The starting design is a nanobody set against a mostly helical patch of the AP endonuclease from Sphaerochaeta. Nothing here is assayed: all structures and effects on binding are a model's predictions.

Target: MVPFSANIEMLNDQEPFLERIGKAKCSGFDAIEFWSWENKDLVAIRELCEEFGLFVSSISGDGSDYSLCDDTQLKGYVDYARASFEAAKQVGSSIVVIHSNALSDGKVVDSYSDIPITRLYMNMVKTLLALAPYAEKAGITCVLEPLNRYIDHQGNLLHTLYDAAQVVEVVGSPNIALLYDLYHMQIESGNLCGNYDRFAAHVRHIHVADYPGRHEPGTGEIQYDQVASHILKQGYSGVFAFELSPSRTYEAAVRSIMNLRNTLL

Starting nanobody: EVQLVESGGGLVQAGGSLRLFCAASGFTVEDSDMAWLRQAPGKRREWVALIFDNDFLTYAKSVKDRFTISRDNAKNTVSLQMNSLKPEDTAIYFCAKISGFLTLSLDSWGQGTQVTVSS

The two are predicted to dock like this:
Amino acid sequence: MVPFSANIEMLNDQEPFLERIGKAKCSGFDAIEFWSWENKDLVAIRELCEEFGLFVSSISGDGSDYSLCDDTQLKGYVDYARASFEAAKQVGSSIVVIHSNALSDGKVVDSYSDIPITRLYMNMVKTLLALAPYAEKAGITCVLEPLNRYIDHQGNLLHTLYDAAQVVEVVGSPNIALLYDLYHMQIESGNLCGNYDRFAAHVRHIHVADYPGRHEPGTGEIQYDQVASHILKQGYSGVFAFELSPSRTYEAAVRSIMNLRNTLL
Amino acid sequence: EVQLVESGGGLVQAGGSLRLFCAASGFTVEDSDMAWLRQAPGKRREWVALIFDNDFLTYAKSVKDRFTISRDNAKNTVSLQMNSLKPEDTAIYFCAKISGFLTLSLDSWGQGTQVTVSS
Repeated sequence: MVPFSANIEMLNDQEPFLERIGKAKCSGFDAIEFWSWENKDLVAIRELCEEFGLFVSSISGDGSDYSLCDDTQLKGYVDYARASFEAAKQVGSSIVVIHSNALSDGKVVDSYSDIPITRLYMNMVKTLLALAPYAEKAGITCVLEPLNRYIDHQGNLLHTLYDAAQVVEVVGSPNIALLYDLYHMQIESGNLCGNYDRFAAHVRHIHVADYPGRHEPGTGEIQYDQVASHILKQGYSGVFAFELSPSRTYEAAVRSIMNLRNTLL
Repeated sequence: EVQLVESGGGLVQAGGSLRLFCAASGFTVEDSDMAWLRQAPGKRREWVALIFDNDFLTYAKSVKDRFTISRDNAKNTVSLQMNSLKPEDTAIYFCAKISGFLTLSLDSWGQGTQVTVSS
């Protein structure tokens, strides 16, 4: 049975953060995940997850201060990511999420529009080559997430799974891999099953939300019973993490999420 | 005035070794991102090994653990040590100065040196 993870930054964002953990357990999730570790009580998170038998499926590996695609920031980026590896170990996550550009409240801090795109991609490779030995030593997988530029992340560099896979292949580390966000990639490219088949060897984490609206499966155009079933049939062994806002109530969203789980059995 | 001259190619039996050299002039290899590429007959050119200006390096999956890229800053050269050679390594090998990713935006490359691996 594939583990389902609740992204508790979005799915249940009206309650105090620590209370969301128990609610995720009661809702039938196997895991939780969240974004920045800097504003969180990591000890309390770890203790609650152990109490409820939950695991942490991912946390953010980068933030607002340093961009992966800016080689003048290589040292700062690597130092911050290494701190994220320590936070991940403290909460029991083996995965951190990374992006091409620094993000502040989901917005691109610098688009680097004055630098050739091919140079920006080479900068990502250089920084990831510097980071990879530390990820390997820490036992942490950095999952590189392409993002949509049209709705959520205007100015973001890395926006296709194809380009992200090229970066990961050139870096050549087992601890530098891909996050396949099906919501973002529907907006950018579609062909969700086909792109999974092409790049499956690198995909270690999957985010789920429907488009339009970034709500629970069944509220938009993505045929999730078909897409998720296909991905599992192709041998995916990670989690499905639900990074979405409920279209109506939290309870209705959870019902739709768990109905999807029942179709995958 | 940028020039790259490859040497060290030849005929070798499978399982053997060769060392390729790339002499650079008109720029400093220490401050450059450098690559070895190869092109087999009827195939498109493919990258083999990269060495960046910060000394990090990476290899194509097909040659990893068999090939080693290095540079000698005093001689302004880049080398490729090729061990455990296979017939599928037969190609013309090119040294290049690179400026970008994805298409390997090449600033310049040499005429190449032929490597032939017999079975």

Numbering runs sequentially along each chain, without an antibody scheme. The binder's D33, in CDR1, forms salt bridges with target R119 and K126. From CDR2, F52 and F56 lie against the helix bearing target L129, D53 pairs with target K126, and T58 hydrogen-bonds to the backbone of target V170. In CDR3, F101 rests among target Y121, M122, V125, Q166, V167 and V170.

## Position 57

Q: Binder L57, in CDR2, only grazes target L129. What does L to T at position 57 do?

A: The modelled interface improves, and this mutant becomes the baseline. Threonine grazes L129 just as lightly, so the contacts do not explain the gain.

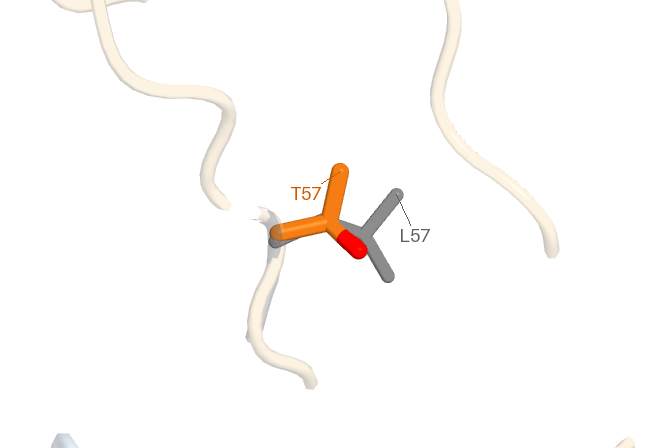
L to T at position 57, with the old side chain gray and the new one orange; target residues, blue elsewhere, are too distant to draw. Each close-up shows one of several predicted models, with close polar atoms joined by dashes; the text follows the consensus of the predictions, so the two can differ.

## Position 33

Q: Binder D33 pairs with target R119 and K126. How does D to W at position 33 fare?

A: It is predicted to be very harmful. The mutant has no reliable pose, perhaps because the bulky indole cannot fit against this helix.

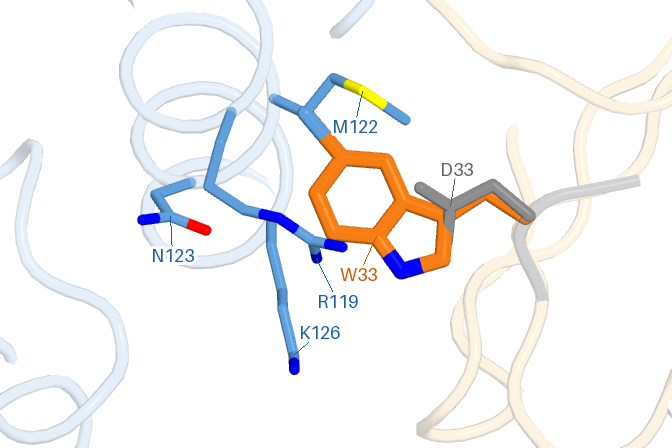
D to W at position 33, with target R119, M122, N123 and K126.

## Positions 56 and 58

Q: Binder F56 touches target L129 and A130, while T58 touches target L129 and V170. What follows from F to A at position 56 with T to S at position 58?

A: The modelled interface deteriorates. Both residues still reach L129, and serine keeps the backbone hydrogen bond, but packing against A130 and V170 is lost. Either loss could be responsible.

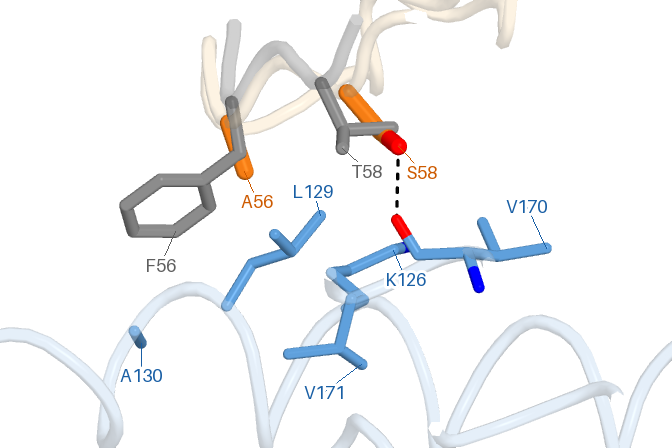
F to A at position 56 and T to S at position 58, with target L129, A130 and V170.

## Positions 98 and 100

Q: In CDR3, I98 leans on target M122, and G100 brushes target T118 and M122. What about I to F at position 98 with G to D at position 100?

A: The pair is predicted to do great harm, leaving the binder's placement uncertain. Added bulk or a poorly accommodated charge may be the cause.

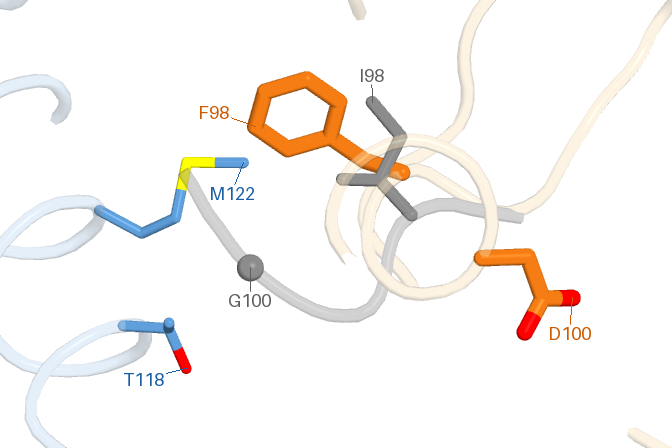
I to F at position 98 and G to D at position 100, overlaid on the earlier pose, with target T118 and M122.

## Positions 101 and 102

Q: Binder F101 spans the target patch around V125 and V167, and L102 meets target Y121. How do F to G at position 101 and L to W at position 102 fare together?

A: They are predicted to be harmful, and no dependable pose emerges. Removing the ring plausibly empties a hydrophobic patch, though the tryptophan may contribute.

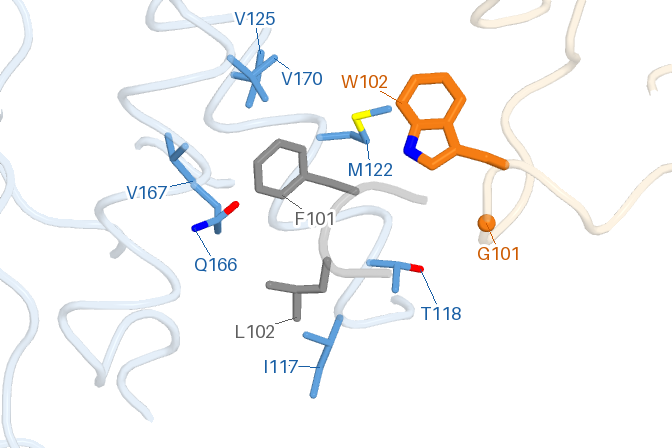
F to G at position 101 and L to W at position 102, overlaid on the earlier pose, with target M122, V125, V167 and V170.

## Positions 52 and 100

Q: Binder F52 nestles among target M122, V125, K126 and L129, while G100 skims target T118 and M122. What comes of F to W at position 52 with G to D at position 100?

A: The modelled interface deteriorates sharply, and the pose is unresolved. Both replacements are larger, so crowding is plausible at either site.

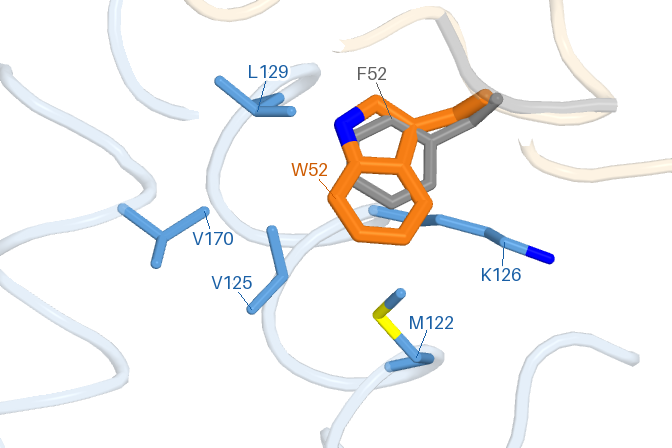
F to W at position 52, overlaid on the earlier pose, with target M122, V125, K126 and L129.

## Position 106

Q: Binder L106, in CDR3, has no consistent target contact. What does L to F at position 106 do?

A: It is predicted to be harmless but no real help, so the baseline stays. Phenylalanine makes no lasting contact either, which probably explains the indifference.

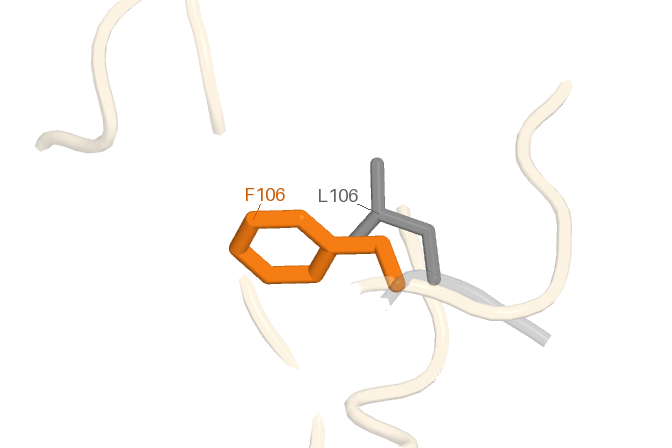
L to F at position 106, with no target residue near enough to draw.

## Position 100

Q: Binder G100 lightly touches target T118 and M122. What happens with G to F at position 100 alone?

A: The modelled interface deteriorates badly. The binder cannot be placed with confidence, suggesting too little room here for a large ring.

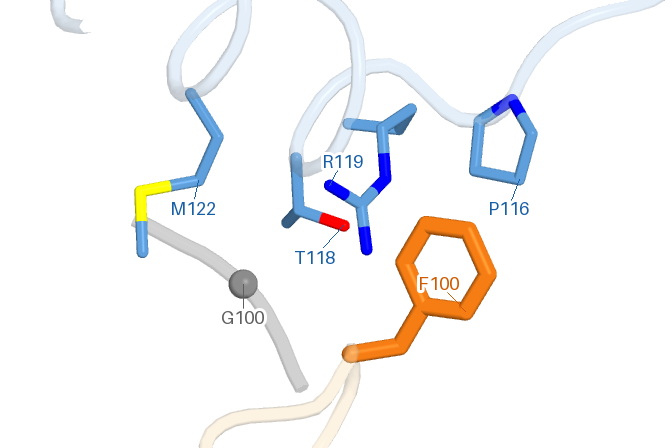
G to F at position 100, overlaid on the earlier pose, with target P116, T118, R119 and M122.

## Position 52

Q: The binder's F52 ring contacts target M122, V125, K126 and L129. What is the effect of F to L at position 52?

A: Severe harm is predicted, with no trustworthy pose. Leucine is also hydrophobic, so the site seems to depend on the ring's size and flat shape.

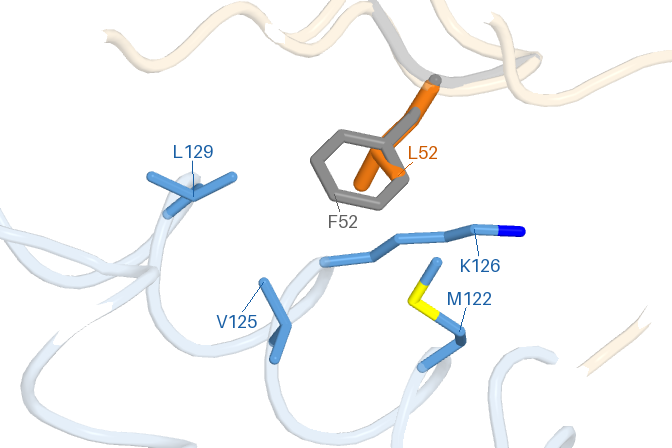
F to L at position 52, overlaid on the earlier pose, with target M122, V125, K126 and L129.

## Positions 56 and 106

Q: Binder F56 rests on target L129 and A130, while L106 has no steady target partner. What about F to A at position 56 with L to F at position 106?

A: The pair is predicted to be helpful, and both mutations enter the baseline. A56 touches only L129, and F106 still lacks a partner. Since the mutation at 106 is neutral alone, alanine probably supplies the gain, though the contacts do not show how. That also casts suspicion on serine in the earlier mutant at 56 and 58.

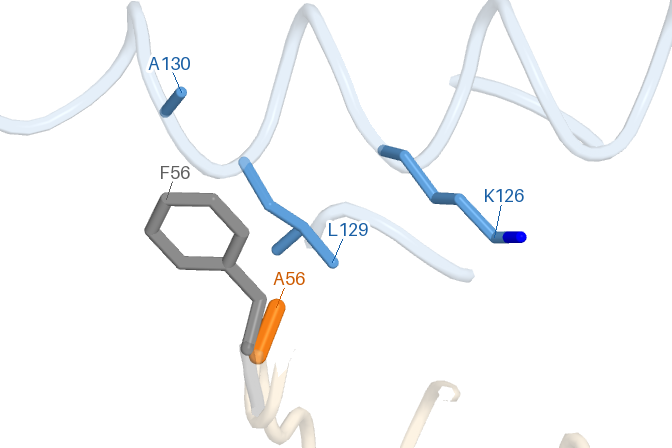
F to A at position 56, with target K126, L129 and A130.

## Positions 33 and 100

Q: Binder D33 now touches target M122 and pairs with K126, while G100 grazes target T118. What follows from D to T at position 33 with G to N at position 100?

A: The modelled interface improves greatly, making this the baseline. T33 keeps the M122 contact without the salt bridge, and N100 still only grazes T118. Elsewhere, binder F101 gains a backbone hydrogen bond to target T118, binder A56 leaves target L129, and binder D53 comes near the like-charged target D71. Better seating of CDR3 may outweigh those apparent costs, but neither mutation can be credited separately.

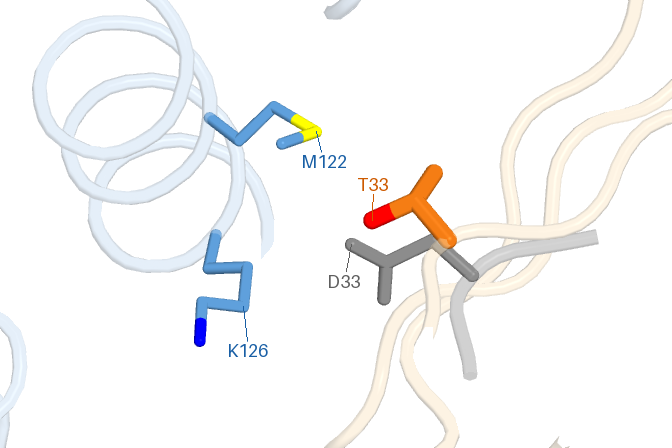
D to T at position 33, with target M122 and K126.

## Positions 100 and 102

Q: Binder N100 brushes target T118, and L102 lies against target Y121 and D163. How does N to Q at position 100 fare with L to G at position 102?

A: This mutant is predicted to be very harmful, and its pose is uncertain. Glycine removes leucine's packing surface and may loosen the loop, while the longer glutamine could crowd it.

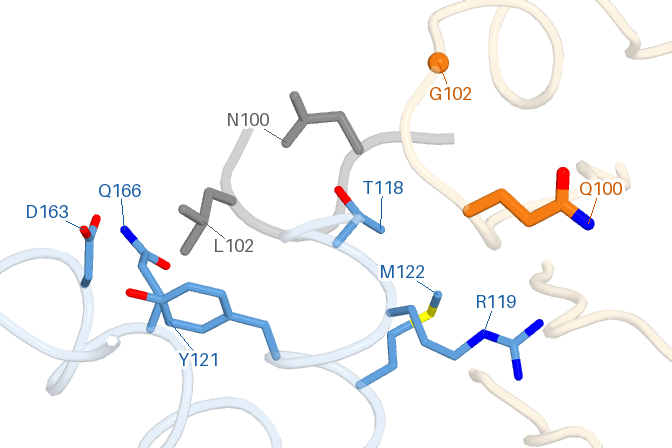
N to Q at position 100 and L to G at position 102, overlaid on the earlier pose, with target T118, Y121 and D163.

## Positions 58 and 100

Q: Binder T58 contacts target L129 and V170, and N100 skims target T118. What do T to S at position 58 and N to A at position 100 do?

A: The modelled interface deteriorates steeply. S58 keeps its packing and hydrogen bond with V170 but loses L129, while A100 still skims T118. Binder K64 gains a hydrogen bond to the backbone of target G172, and binder D53 is no longer near target D71. Threonine's missing methyl may matter, but these contacts hardly explain so large a drop.

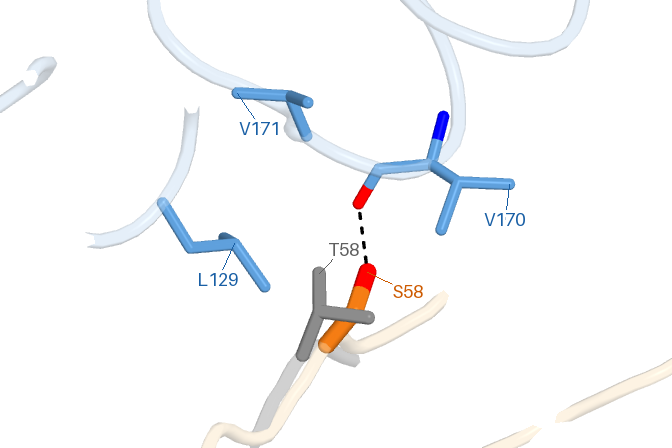
T to S at position 58, with target L129, V170 and V171.

## Position 52 again

Q: Binder F52 sits against target M122, V125, K126 and L129. What comes of F to M at position 52?

A: The mutation is predicted to be highly harmful, and no clear pose results. Like leucine, flexible methionine probably cannot reproduce the ring's broad, rigid face.

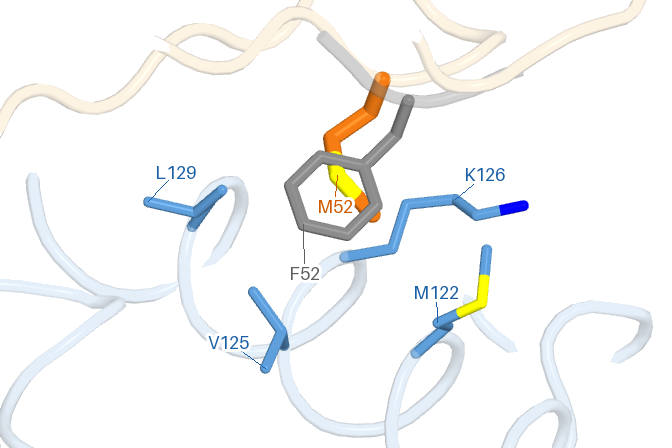
F to M at position 52, with target M122, V125, K126 and L129.

## Positions 52 and 102

Q: Binder F52 covers the patch around target V125, and L102 meets target Y121 and D163. What about F to K at position 52 with L to K at position 102?

A: The modelled interface deteriorates severely, without a settled pose. Lysine at 102 could in principle pair with D163, but burying a charge at 52 is probably costly.

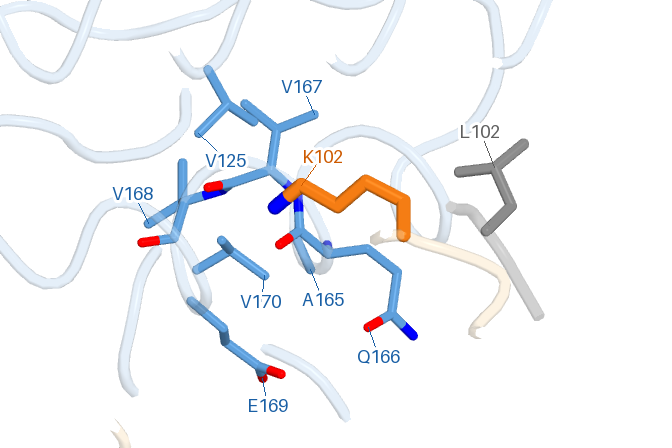
L to K at position 102, overlaid on the earlier pose, with target V125, Q166, E169 and V170.

## Position 58

Q: Binder T58 touches target L129 and V170 and hydrogen-bonds to the latter's backbone. What does T to F at position 58 do?

A: Great harm is predicted, and the binder's placement is unclear. Phenylalanine lacks the bonding hydroxyl and is probably too large for the space.

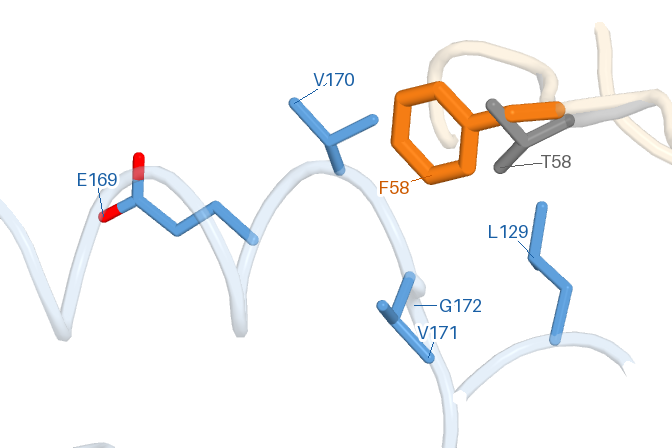
T to F at position 58, overlaid on the earlier pose, with target L129, V170 and G172.

## What the target favors

The best design carries T33, A56, T57, N100 and F106. It ranks far above the start, with a confidently predicted interface.

Its sequence: EVQLVESGGGLVQAGGSLRLFCAASGFTVEDSTMAWLRQAPGKRREWVALIFDNDATTYAKSVKDRFTISRDNAKNTVSLQMNSLKPEDTAIYFCAKISNFLTLSFDSWGQGTQVTVSS

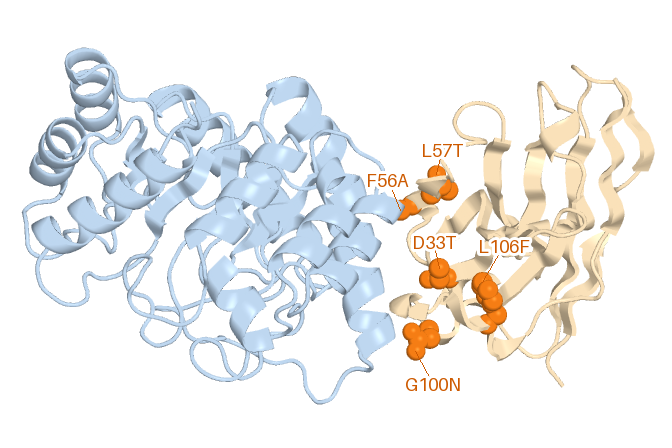
The whole final complex, with the target pale blue, the binder pale orange and side chains that differ from the start as orange spheres.

The predictions favor a binder that covers the hydrophobic faces of the target's helices. Binder F52 lies on target M122, V125, K126 and L129, and neither leucine nor methionine substitutes for it. Binder F101 spans target Y121, V125, Q166, V167 and V170, with L102 alongside on target Y121 and D163. Both appear to need their hydrophobic side chains, though they are mutated only in pairs. Framework W47 adds packing on target V170.

Around this core, the predictions favor compact polar residues: threonine at 58 for both packing and a hydrogen bond to the target backbone, D53 and N54 against target K126, and T33 together with N100. A salt bridge from position 33 is dispensable in that combination, alanine suffices at 56, threonine is preferred to leucine at 57, and 106 accepts leucine or phenylalanine. The predictions argue against large aromatics at 33, 58 or 100, and against giving up the phenylalanine at 52.